The starting design, an antibody Fv, sat across two helical stretches of an HTH cro/C1-type domain-containing protein from Pseudomonadota. Residues are numbered sequentially along each chain.

Target: MDMRKLVGENFKRIRLSKGLTQEEFSALSGFSQQYISGLEGGRRNPTVVTLYELATALGISHLDLLRPTAGRGR

Starting design: VH: QVQLVQSGAEVKKPGASVKVSCKASGYTFTDGYMHWVRQAPGQGLEWMGRILVGLGDTKYAPRLQDRVTMTRDTSTSTVYMELSSLRSEDTAVYYCARVDFSRRTTYWGQGTTVTVSS VL: DVVMTQSPLSLPVTLGQPASISCKSSQSLQATDGTNLLHWFQQRPGQSPRRLIYKGSNRASGVPDRFSGSGSGTDFTLKISRVEAEDVGVYYCMQGIQLPFTFGQGTRLEIK

The two are predicted to dock like this:
């Protein structure tokens, strides 16, 4: 299991479910659009604190970013 | 139901500071952002900044960043906007606003009139 | 800063007739996924603003279907198909693509 890919896929799914573009989230949260793109692509390895900050900025628990994707076709 | 209730009108002299409160109810206070927007008499809207309520992280409009401070008190579900070194051009109605992406709408406080006069 | 320019600034309209408000931005408001981060607000006399349209063309909750938004990139339009007395007020466009968020100057809609 690649934890960076797991977090990136969860972040993207939840961001899209809230109707947010990467640019909109970037403007609101202060994370750069380039960082968010890399995160969603599984290319960033956030610290535990950064993970909590990302989740808070989305309005969710950081546990939701760590939730396994078992049973998904991806 | 979501409500944003702001503190009452203020009259200030140039050089003073003002602190406007915005008490939130009807939703989880620490979810998301609170924005502040002001409107000078007969003028349009100006975005002042926003606070990420759960973390207290702030971003301000560059023209105001030296004079504006936004804070929150999670125990009272209240956000504050403080503007220092007041000038006559700071006379405006100040609004707090929350965007609710899940309901695809924005909730606004009733506005707080701040008058800066010598 | 992204400059938002509205026209007209004053819009007298006969009841029951259509109204159209233009908003132009100094740079593209289109996100990489094609979404236009342009929003419309209405402010009735003596009231707080309210959101009418989000992301170019989507009506906010509770907004009548006589309001519609269109356009992309740098050019956007708000249309009211049949103006009613309750539509009197000032209409603002706002860009949400980058900080600071910026508004147009406003368009004052009045009944002739």
């Amino acid at each position: 299991m690649d934890m960076r890919k797991l977090v990136g896929e969860n972040f993207k799914r939840i961001r899209l479910s809230k109707g947010l573009t990467q640019e909109e989230f970037s403007a609101l949260s202060g994370f750069s659009q380039q960082y968010i793109s890399g995160l969603e692509g599984g290319r960033r390895n956030p610290t535990v604190v950064t993970l909590y900050e990302l989740a808070t900025a989305l309005g969710i628990s950081h546990l939701d970013l760590l939730r396994p994707t078992a049973g998904r076709g991806r | 139901q979501v409500q944003l209730v702001q503190s009452g009108a203020e009259v200030k002299k140039p050089g003073a500071s003002v602190k406007v409160s915005c008490k939130a109810s009807g939703y989880t206070f620490t979810d998301g952002y609170m924005h502040w927007v002001r409107q000078a008499p007969g003028q349009g809207l100006e975005w002042m900044g926003r606070i990420l309520v759960g973390l207290g992280d702030t971003k301000y409009a560059p023209r105001l960043q030296d004079r504006v401070t936004m804070t929150r008190d999670t125990s009272t579900s209240t956000v504050y906007m403080e503007l220092s070194s007041l000038r006559s051009e700071d006379t405006a109605v100040y609004y707090c606003a929350r965007v609710d992406f899940s309901r695809r709408t924005t909730y606004w406080g009733q506005g707080t009139t701040v008058t800066v006069s010598s | 800063d992204v400059v938002m320019t509205q026209s007209p600034l004053s819009l007298p309209v006969t009841l029951g007739q259509p109204a159209s408000i233009s908003c132009k931005s100094s740079q593209s408001l289109q996100a990489t996924d094609g979404t236009n981060l342009l929003h419309w607000f209405q402010q009735r006399p003596g009231q707080s603003p309210r959101r009418l349209i989000y992301k170019g063309s989507n009506r906010a909750s509770g907004v009548p279907d006589r309001f519609s938004g269109s356009g992309s990139g740098t050019d956007f339009t708000l249309k009211i198909s049949r103006v009613e007395a309750e539509d009197v007020g000032v209409y603002y466009c706002m860009q949400g693509i980058q900080l600071p968020f910026t508004f147009g100057q406003g368009t004052r809609l009045e009944i002739k």

The heavy chain covered a largely nonpolar patch around target L28 and A57, while the light chain met a more polar stretch around target T21, E23 and E24. All structures and binding outcomes here were computed, and none was measured.

## Mutant 1

Bearing heavy-chain Y33->P and F101->K, the binder was predicted to bind less strongly than the starting design, which remained the running best. Proline kept the tyrosine's contact with target L28 but lost S29 and a hydrogen bond to the A57 backbone. Lysine formed a salt bridge with target E24 but gave up the phenylalanine's contact with L28. The new charge pair apparently did not repay the combined losses.

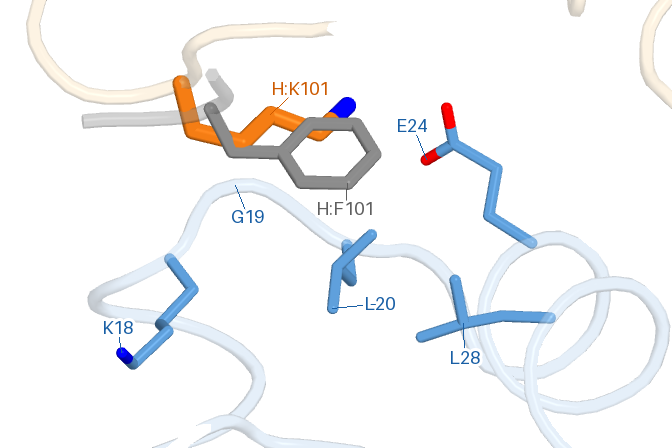
Heavy-chain F101->K, with the old side chain gray, the new one orange and target residues, including L20, E24 and L28, blue. In every panel, a dashed line is a polar contact in that particular model; the text counts only contacts that most of the models share.

## Mutant 2

With heavy-chain F101->V and light-chain T32->S, the binder was expected to bind about equally well, and neither mutation was kept. Valine lay against target K18 instead of L20, E24 and L28, while serine preserved the threonine's hydrogen bonding to target E23. The aromatic ring at heavy-chain 101 therefore seemed dispensable.

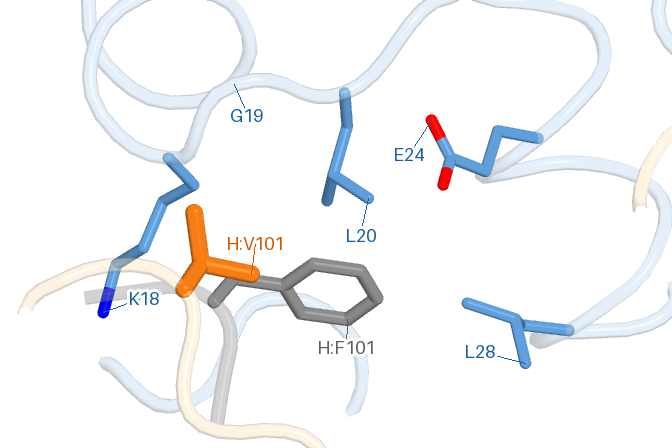
Heavy-chain F101->V beside target K18, L20, E24 and L28.

## Mutant 3

When heavy-chain R50->K was made, predicted binding was far poorer. Arginine had donated a hydrogen bond to the backbone of target L28, and the mutant could not be placed reliably. Since lysine kept the charge, the reach and shape of the guanidinium group were probably what mattered.

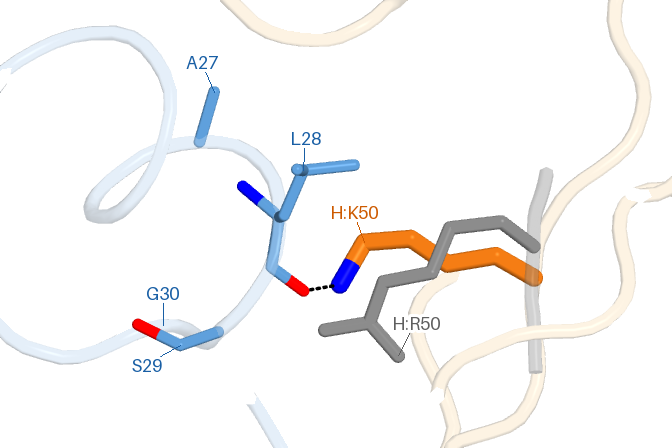
Heavy-chain R50->K near target A27, L28, S29 and G30.

## Mutant 4

Carrying heavy-chain R50->N with light-chain A31->Y, T35->V and L37->Q, the binder was predicted to bind far less strongly. The mutations removed the arginine bonded to target L28 and altered the surface facing T21, E23 and E24. No dependable complex emerged, so the damage could not be apportioned.

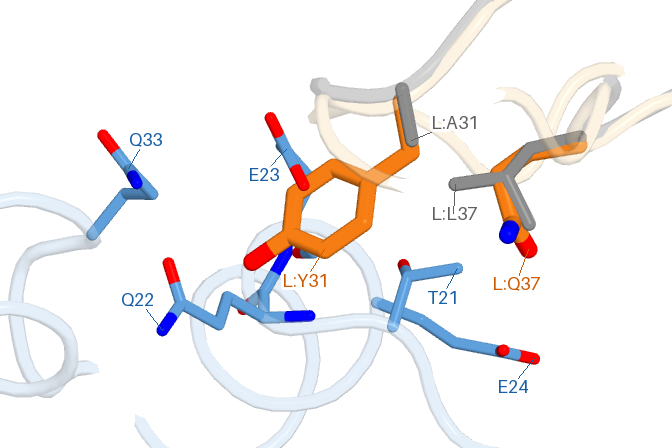
Light-chain A31->Y and L37->Q, laid onto the earlier pose near target T21, E23 and E24.

## Mutant 5

With heavy-chain G54->Q and S102->G, the binder was expected to bind better, and it became the running best. Where glycine had only grazed target T56, glutamine rested against it and hydrogen-bonded to Y52. The new glycine at 102 brushed target K18, and heavy-chain Y33 gained packing against target A57. The glutamine's reach offered a plausible explanation, although neither mutation was tested alone.

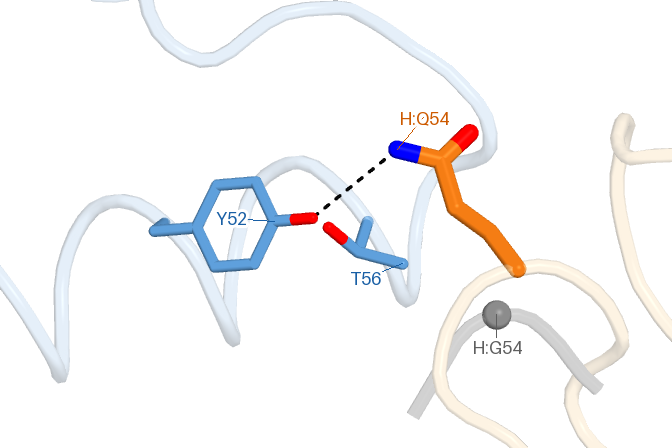
Heavy-chain G54->Q beside target Y52 and T56.

## Mutant 6

After heavy-chain L52->W and L55->F, computed binding was far poorer than for the running best. Tryptophan added a hydrogen bond to the target T56 backbone and contact with G59, but phenylalanine left target Y52, E53 and T56 for I60. Heavy-chain Q54 also lost its hold on target Y52 and T56. The larger rings seemed to make their contacts at a neighbor's expense.

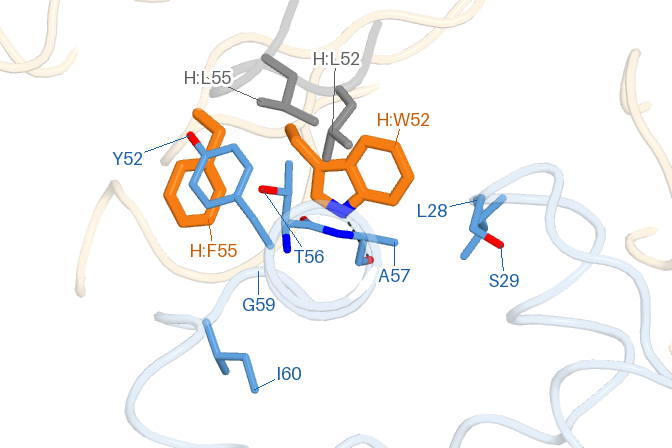
Heavy-chain L52->W and L55->F among target Y52, T56, A57, G59 and I60.

## Mutant 7

Bearing light-chain L99->A, the binder was predicted to bind more strongly, and the mutation was carried forward. Leucine had pressed against target A27, whereas alanine scarcely reached it. Reduced contact did not itself explain the gain, though relief of crowding was one possibility.

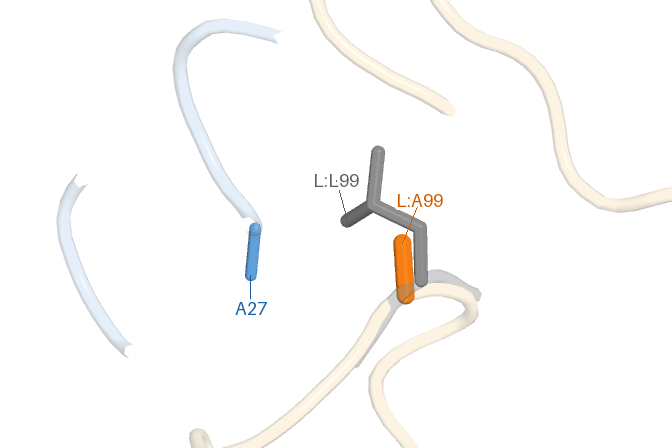
Light-chain L99->A beside target A27.

## Mutant 8

With heavy-chain D31->L, F101->L and T105->G and light-chain G56->A, the binder was expected to bind better, and all four entered the running best. Heavy-chain L31 reached target G59, where aspartate had made no lasting contact. Heavy-chain L101 exchanged packing on target L20 and L28 for glancing contacts over a wider area, and heavy-chain R50 gained a hydrogen bond to the target S29 backbone. The other two positions stayed clear of the target. No single mutation could be credited.

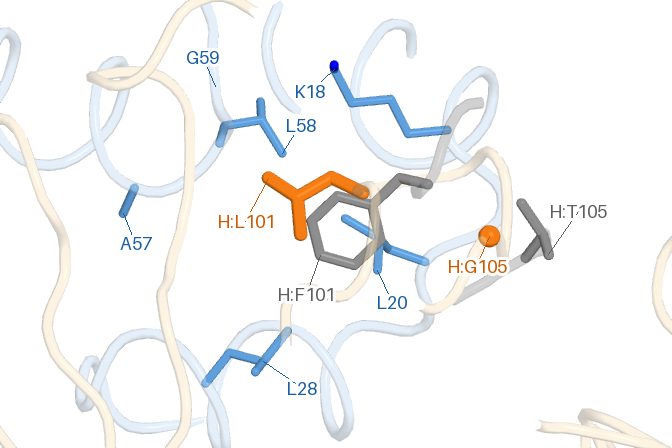
Heavy-chain F101->L and T105->G, with target K18, L20, L28 and A57.

## Mutant 9

When heavy-chain L31->K was combined with light-chain T35->I, A99->L and F101->Y, predicted binding was far poorer than for the new running best. The replaced residues had met target G59, T21, A27 and L28, and the mutant found no convincing placement. Restoring leucine undid an earlier gain, but the added charge or hydroxyl might also have suited nonpolar contacts badly.

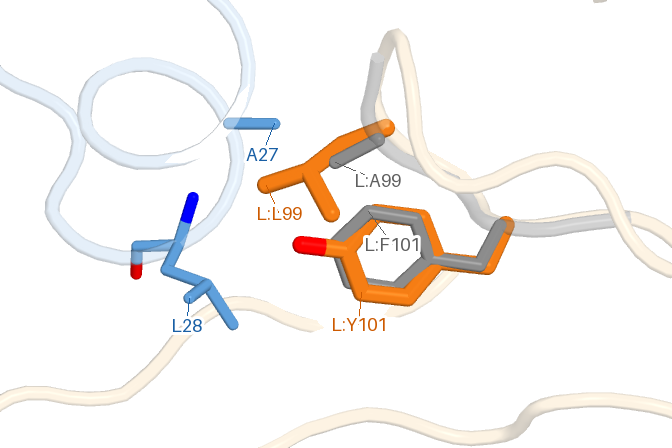
Light-chain F101->Y and A99->L, overlaid on the earlier pose beside target A27 and L28.

## Mutant 10

Carrying light-chain K55->F, the binder was predicted to bind far less strongly, and its position became uncertain. Lysine had formed a salt bridge with target E24 and a hydrogen bond to the G19 backbone. Phenylalanine could supply neither, which probably accounted for the loss.

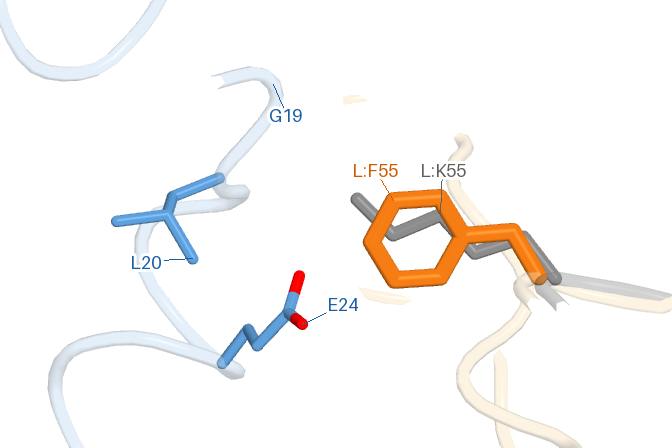
Light-chain K55->F, laid onto the earlier pose near target G19 and E24.

## Mutant 11

With heavy-chain Q54->G, D100->T and G102->D and light-chain T35->I, the binder was expected to bind worse. Removing the glutamine cost the hydrogen bond to target Y52 and most of the contact with T56. The other positions changed their contacts little, isoleucine still lying against target T21, so the glutamine was the likeliest cause, though not an isolated one.

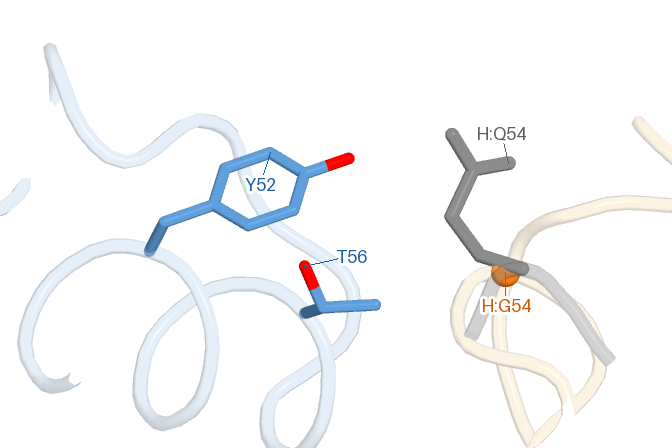
Heavy-chain Q54->G beside target Y52 and T56.

## Mutant 12

After heavy-chain L55->P, K59->S and R104->G and light-chain A31->L, computed binding was far poorer, with no trustworthy structure. Only heavy-chain L55, against target Y52, E53 and T56, and light-chain A31, against target T21 and E23, had made steady contact. Proline might have distorted its loop, or leucine overfilled the alanine's space.

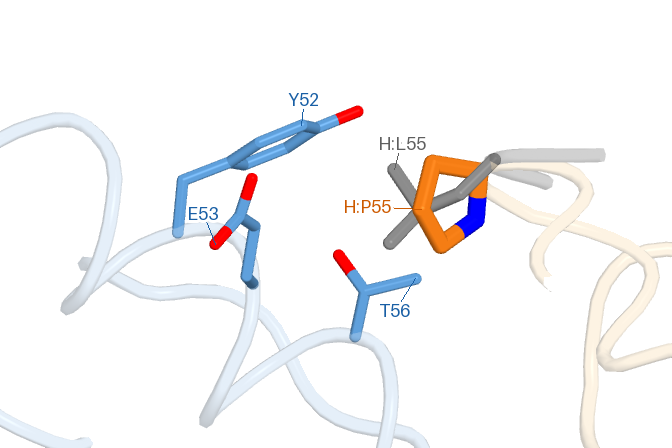
Heavy-chain L55->P, overlaid on the earlier pose beside target Y52, E53 and T56.

## Mutant 13

Bearing heavy-chain L101->R and light-chain K55->A, the binder was predicted to bind far less strongly and could not be positioned with confidence. Alanine lacked the amino group that had engaged target G19 and E24. An arginine where leucine had skimmed target L20 and L28 apparently offered no substitute for that charge.

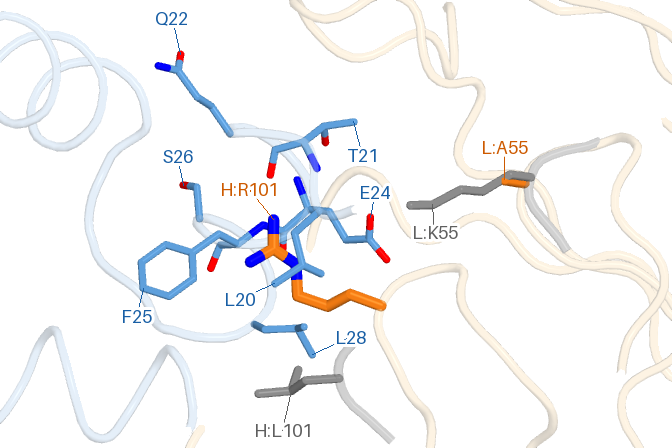
Heavy-chain L101->R and light-chain K55->A, laid onto the earlier pose near target L20, E24 and L28.

## Mutant 14

With light-chain L37->W, the binder was expected to bind far worse. Leucine had lain against target E24, the salt-bridge partner of light-chain K55. The mutant gave no reliable complex, but the indole was plausibly too large for this space.

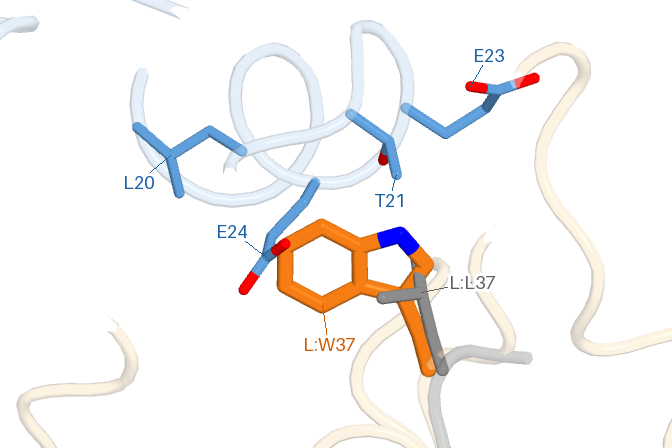
Light-chain L37->W, overlaid on the earlier pose near target T21, E23 and E24.

## Mutant 15

When heavy-chain L52->Y and light-chain A31->L were made, predicted binding was far poorer and the arrangement unresolved. The original leucine had fitted against target T56 and A57, and the alanine against T21 and E23. Both replacements added bulk at close contacts, and either could have obstructed the fit.

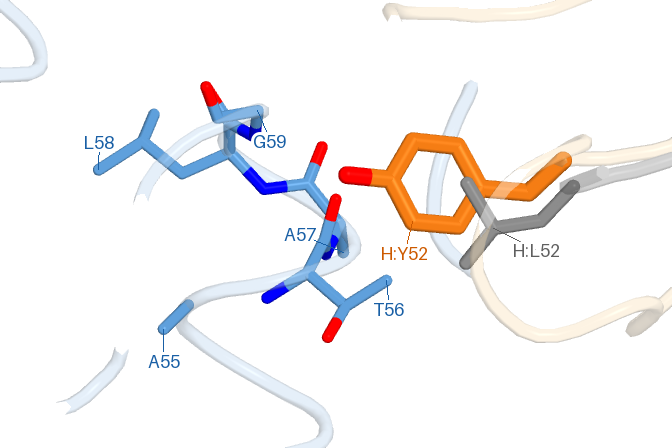
Heavy-chain L52->Y, laid onto the earlier pose beside target T56 and A57.

## Mutant 16

Carrying light-chain T35->N, L37->K, G96->L and I97->L, the binder was predicted to bind far less strongly. The original residues had lined target T21, E23, E24 and A27. Lysine near a glutamate might have seemed attractive, yet no settled binding mode appeared. Crowding where glycine had been was one of several possible causes.

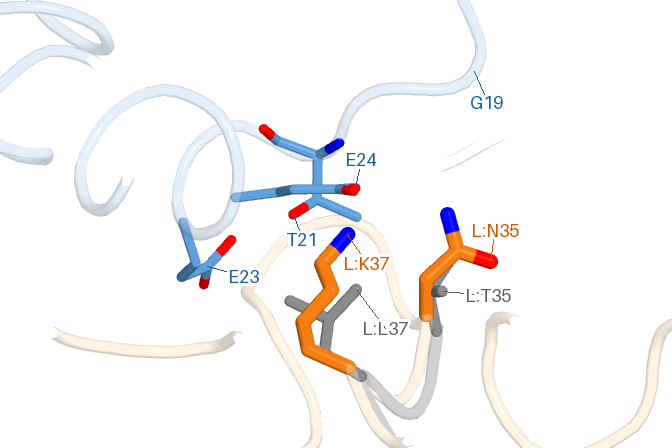
Light-chain L37->K and T35->N, overlaid on the earlier pose near target T21, E23 and E24.

## Mutant 17

With heavy-chain Y33->G and light-chain T32->S, G96->I and F101->Y, the binder was expected to bind far worse, and its contacts could not be read reliably. Glycine removed a tyrosine that had covered target L28 and A57 and hydrogen-bonded to the A57 backbone. The serine had been tolerated earlier, making that loss, or the added bulk near target A27, more suspect.

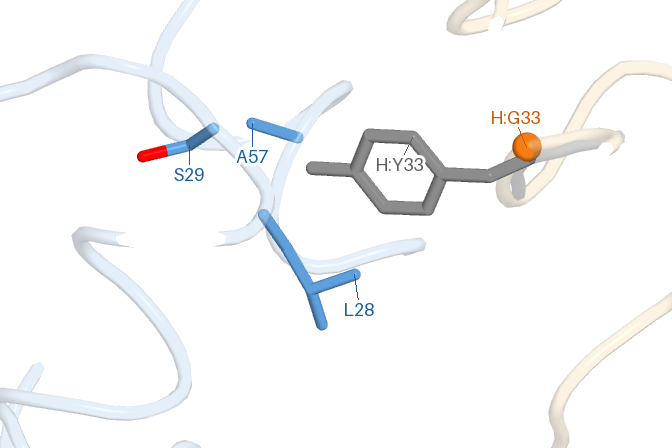
Heavy-chain Y33->G, laid onto the earlier pose beside target L28, S29 and A57.

## Mutant 18

After heavy-chain L52->I, L101->G and G102->N and light-chain T35->S, computed binding was poorer. Isoleucine only grazed target S29, T56 and A57, glycine retained just a faint contact with K18, and asparagine made no steady contact. Serine loosened the packing against target T21. A general thinning of the interface seemed responsible.

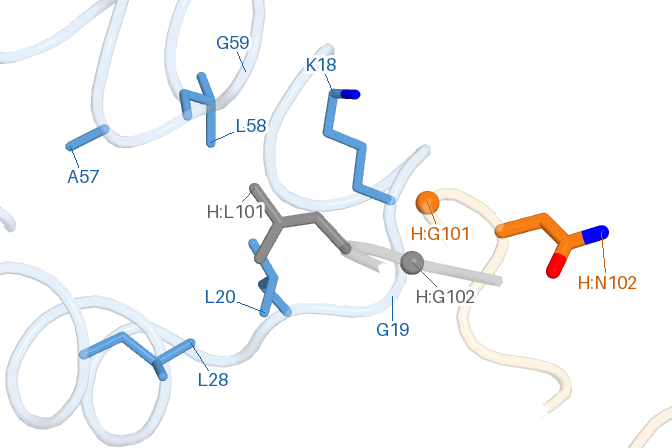
Heavy-chain L101->G and G102->N near target K18, L20, L28 and A57.

## The resulting design

Mutant 8 was the best overall and was predicted to bind far better than the starting design. It carried heavy-chain D31->L, G54->Q, F101->L, S102->G and T105->G, with light-chain G56->A and L99->A.

Final design: VH: QVQLVQSGAEVKKPGASVKVSCKASGYTFTLGYMHWVRQAPGQGLEWMGRILVQLGDTKYAPRLQDRVTMTRDTSTSTVYMELSSLRSEDTAVYYCARVDLGRRGTYWGQGTTVTVSS VL: DVVMTQSPLSLPVTLGQPASISCKSSQSLQATDGTNLLHWFQQRPGQSPRRLIYKASNRASGVPDRFSGSGSGTDFTLKISRVEAEDVGVYYCMQGIQAPFTFGQGTRLEIK

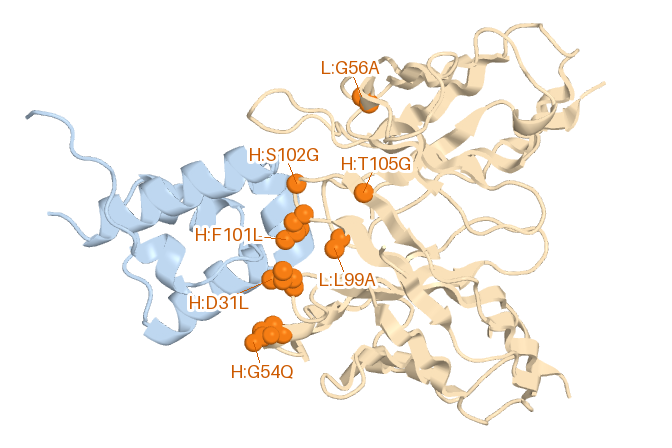
The whole final complex, with the target pale blue, the binder pale orange and side chains that differ from the start as orange spheres.

On the target's polar stretch, the predictions favored light-chain K55 to pair with target E24 and the G19 backbone, and a moderately sized light-chain L37 beside that glutamate. Single mutations supported both choices. Light-chain A31 and T35 provided compact packing on target T21, and a small hydroxyl residue at light-chain 32 bonded to target E23. Near target A27, alanine was preferred to leucine at light-chain 99, while light-chain F101 covered target A27 and L28.

Around the nonpolar patch, the predictions favored arginine over lysine at heavy-chain 50, bonding to the backbone of target L28 and S29. Combined mutations suggested keeping heavy-chain Y33 over target L28 and A57, leucines at heavy-chain 52 and 55 against the helix bearing target T56, and heavy-chain Q54 reaching target Y52. Heavy-chain 101 appeared more forgiving, accepting phenylalanine, valine or leucine.

The changes to avoid, by these predictions, were removing side chains that bonded to the target's backbone and enlarging light-chain 37. Added bulk at heavy-chain 52 and 55 or light-chain 31 and 96 also looked unfavorable, although it was only ever tried alongside other mutations.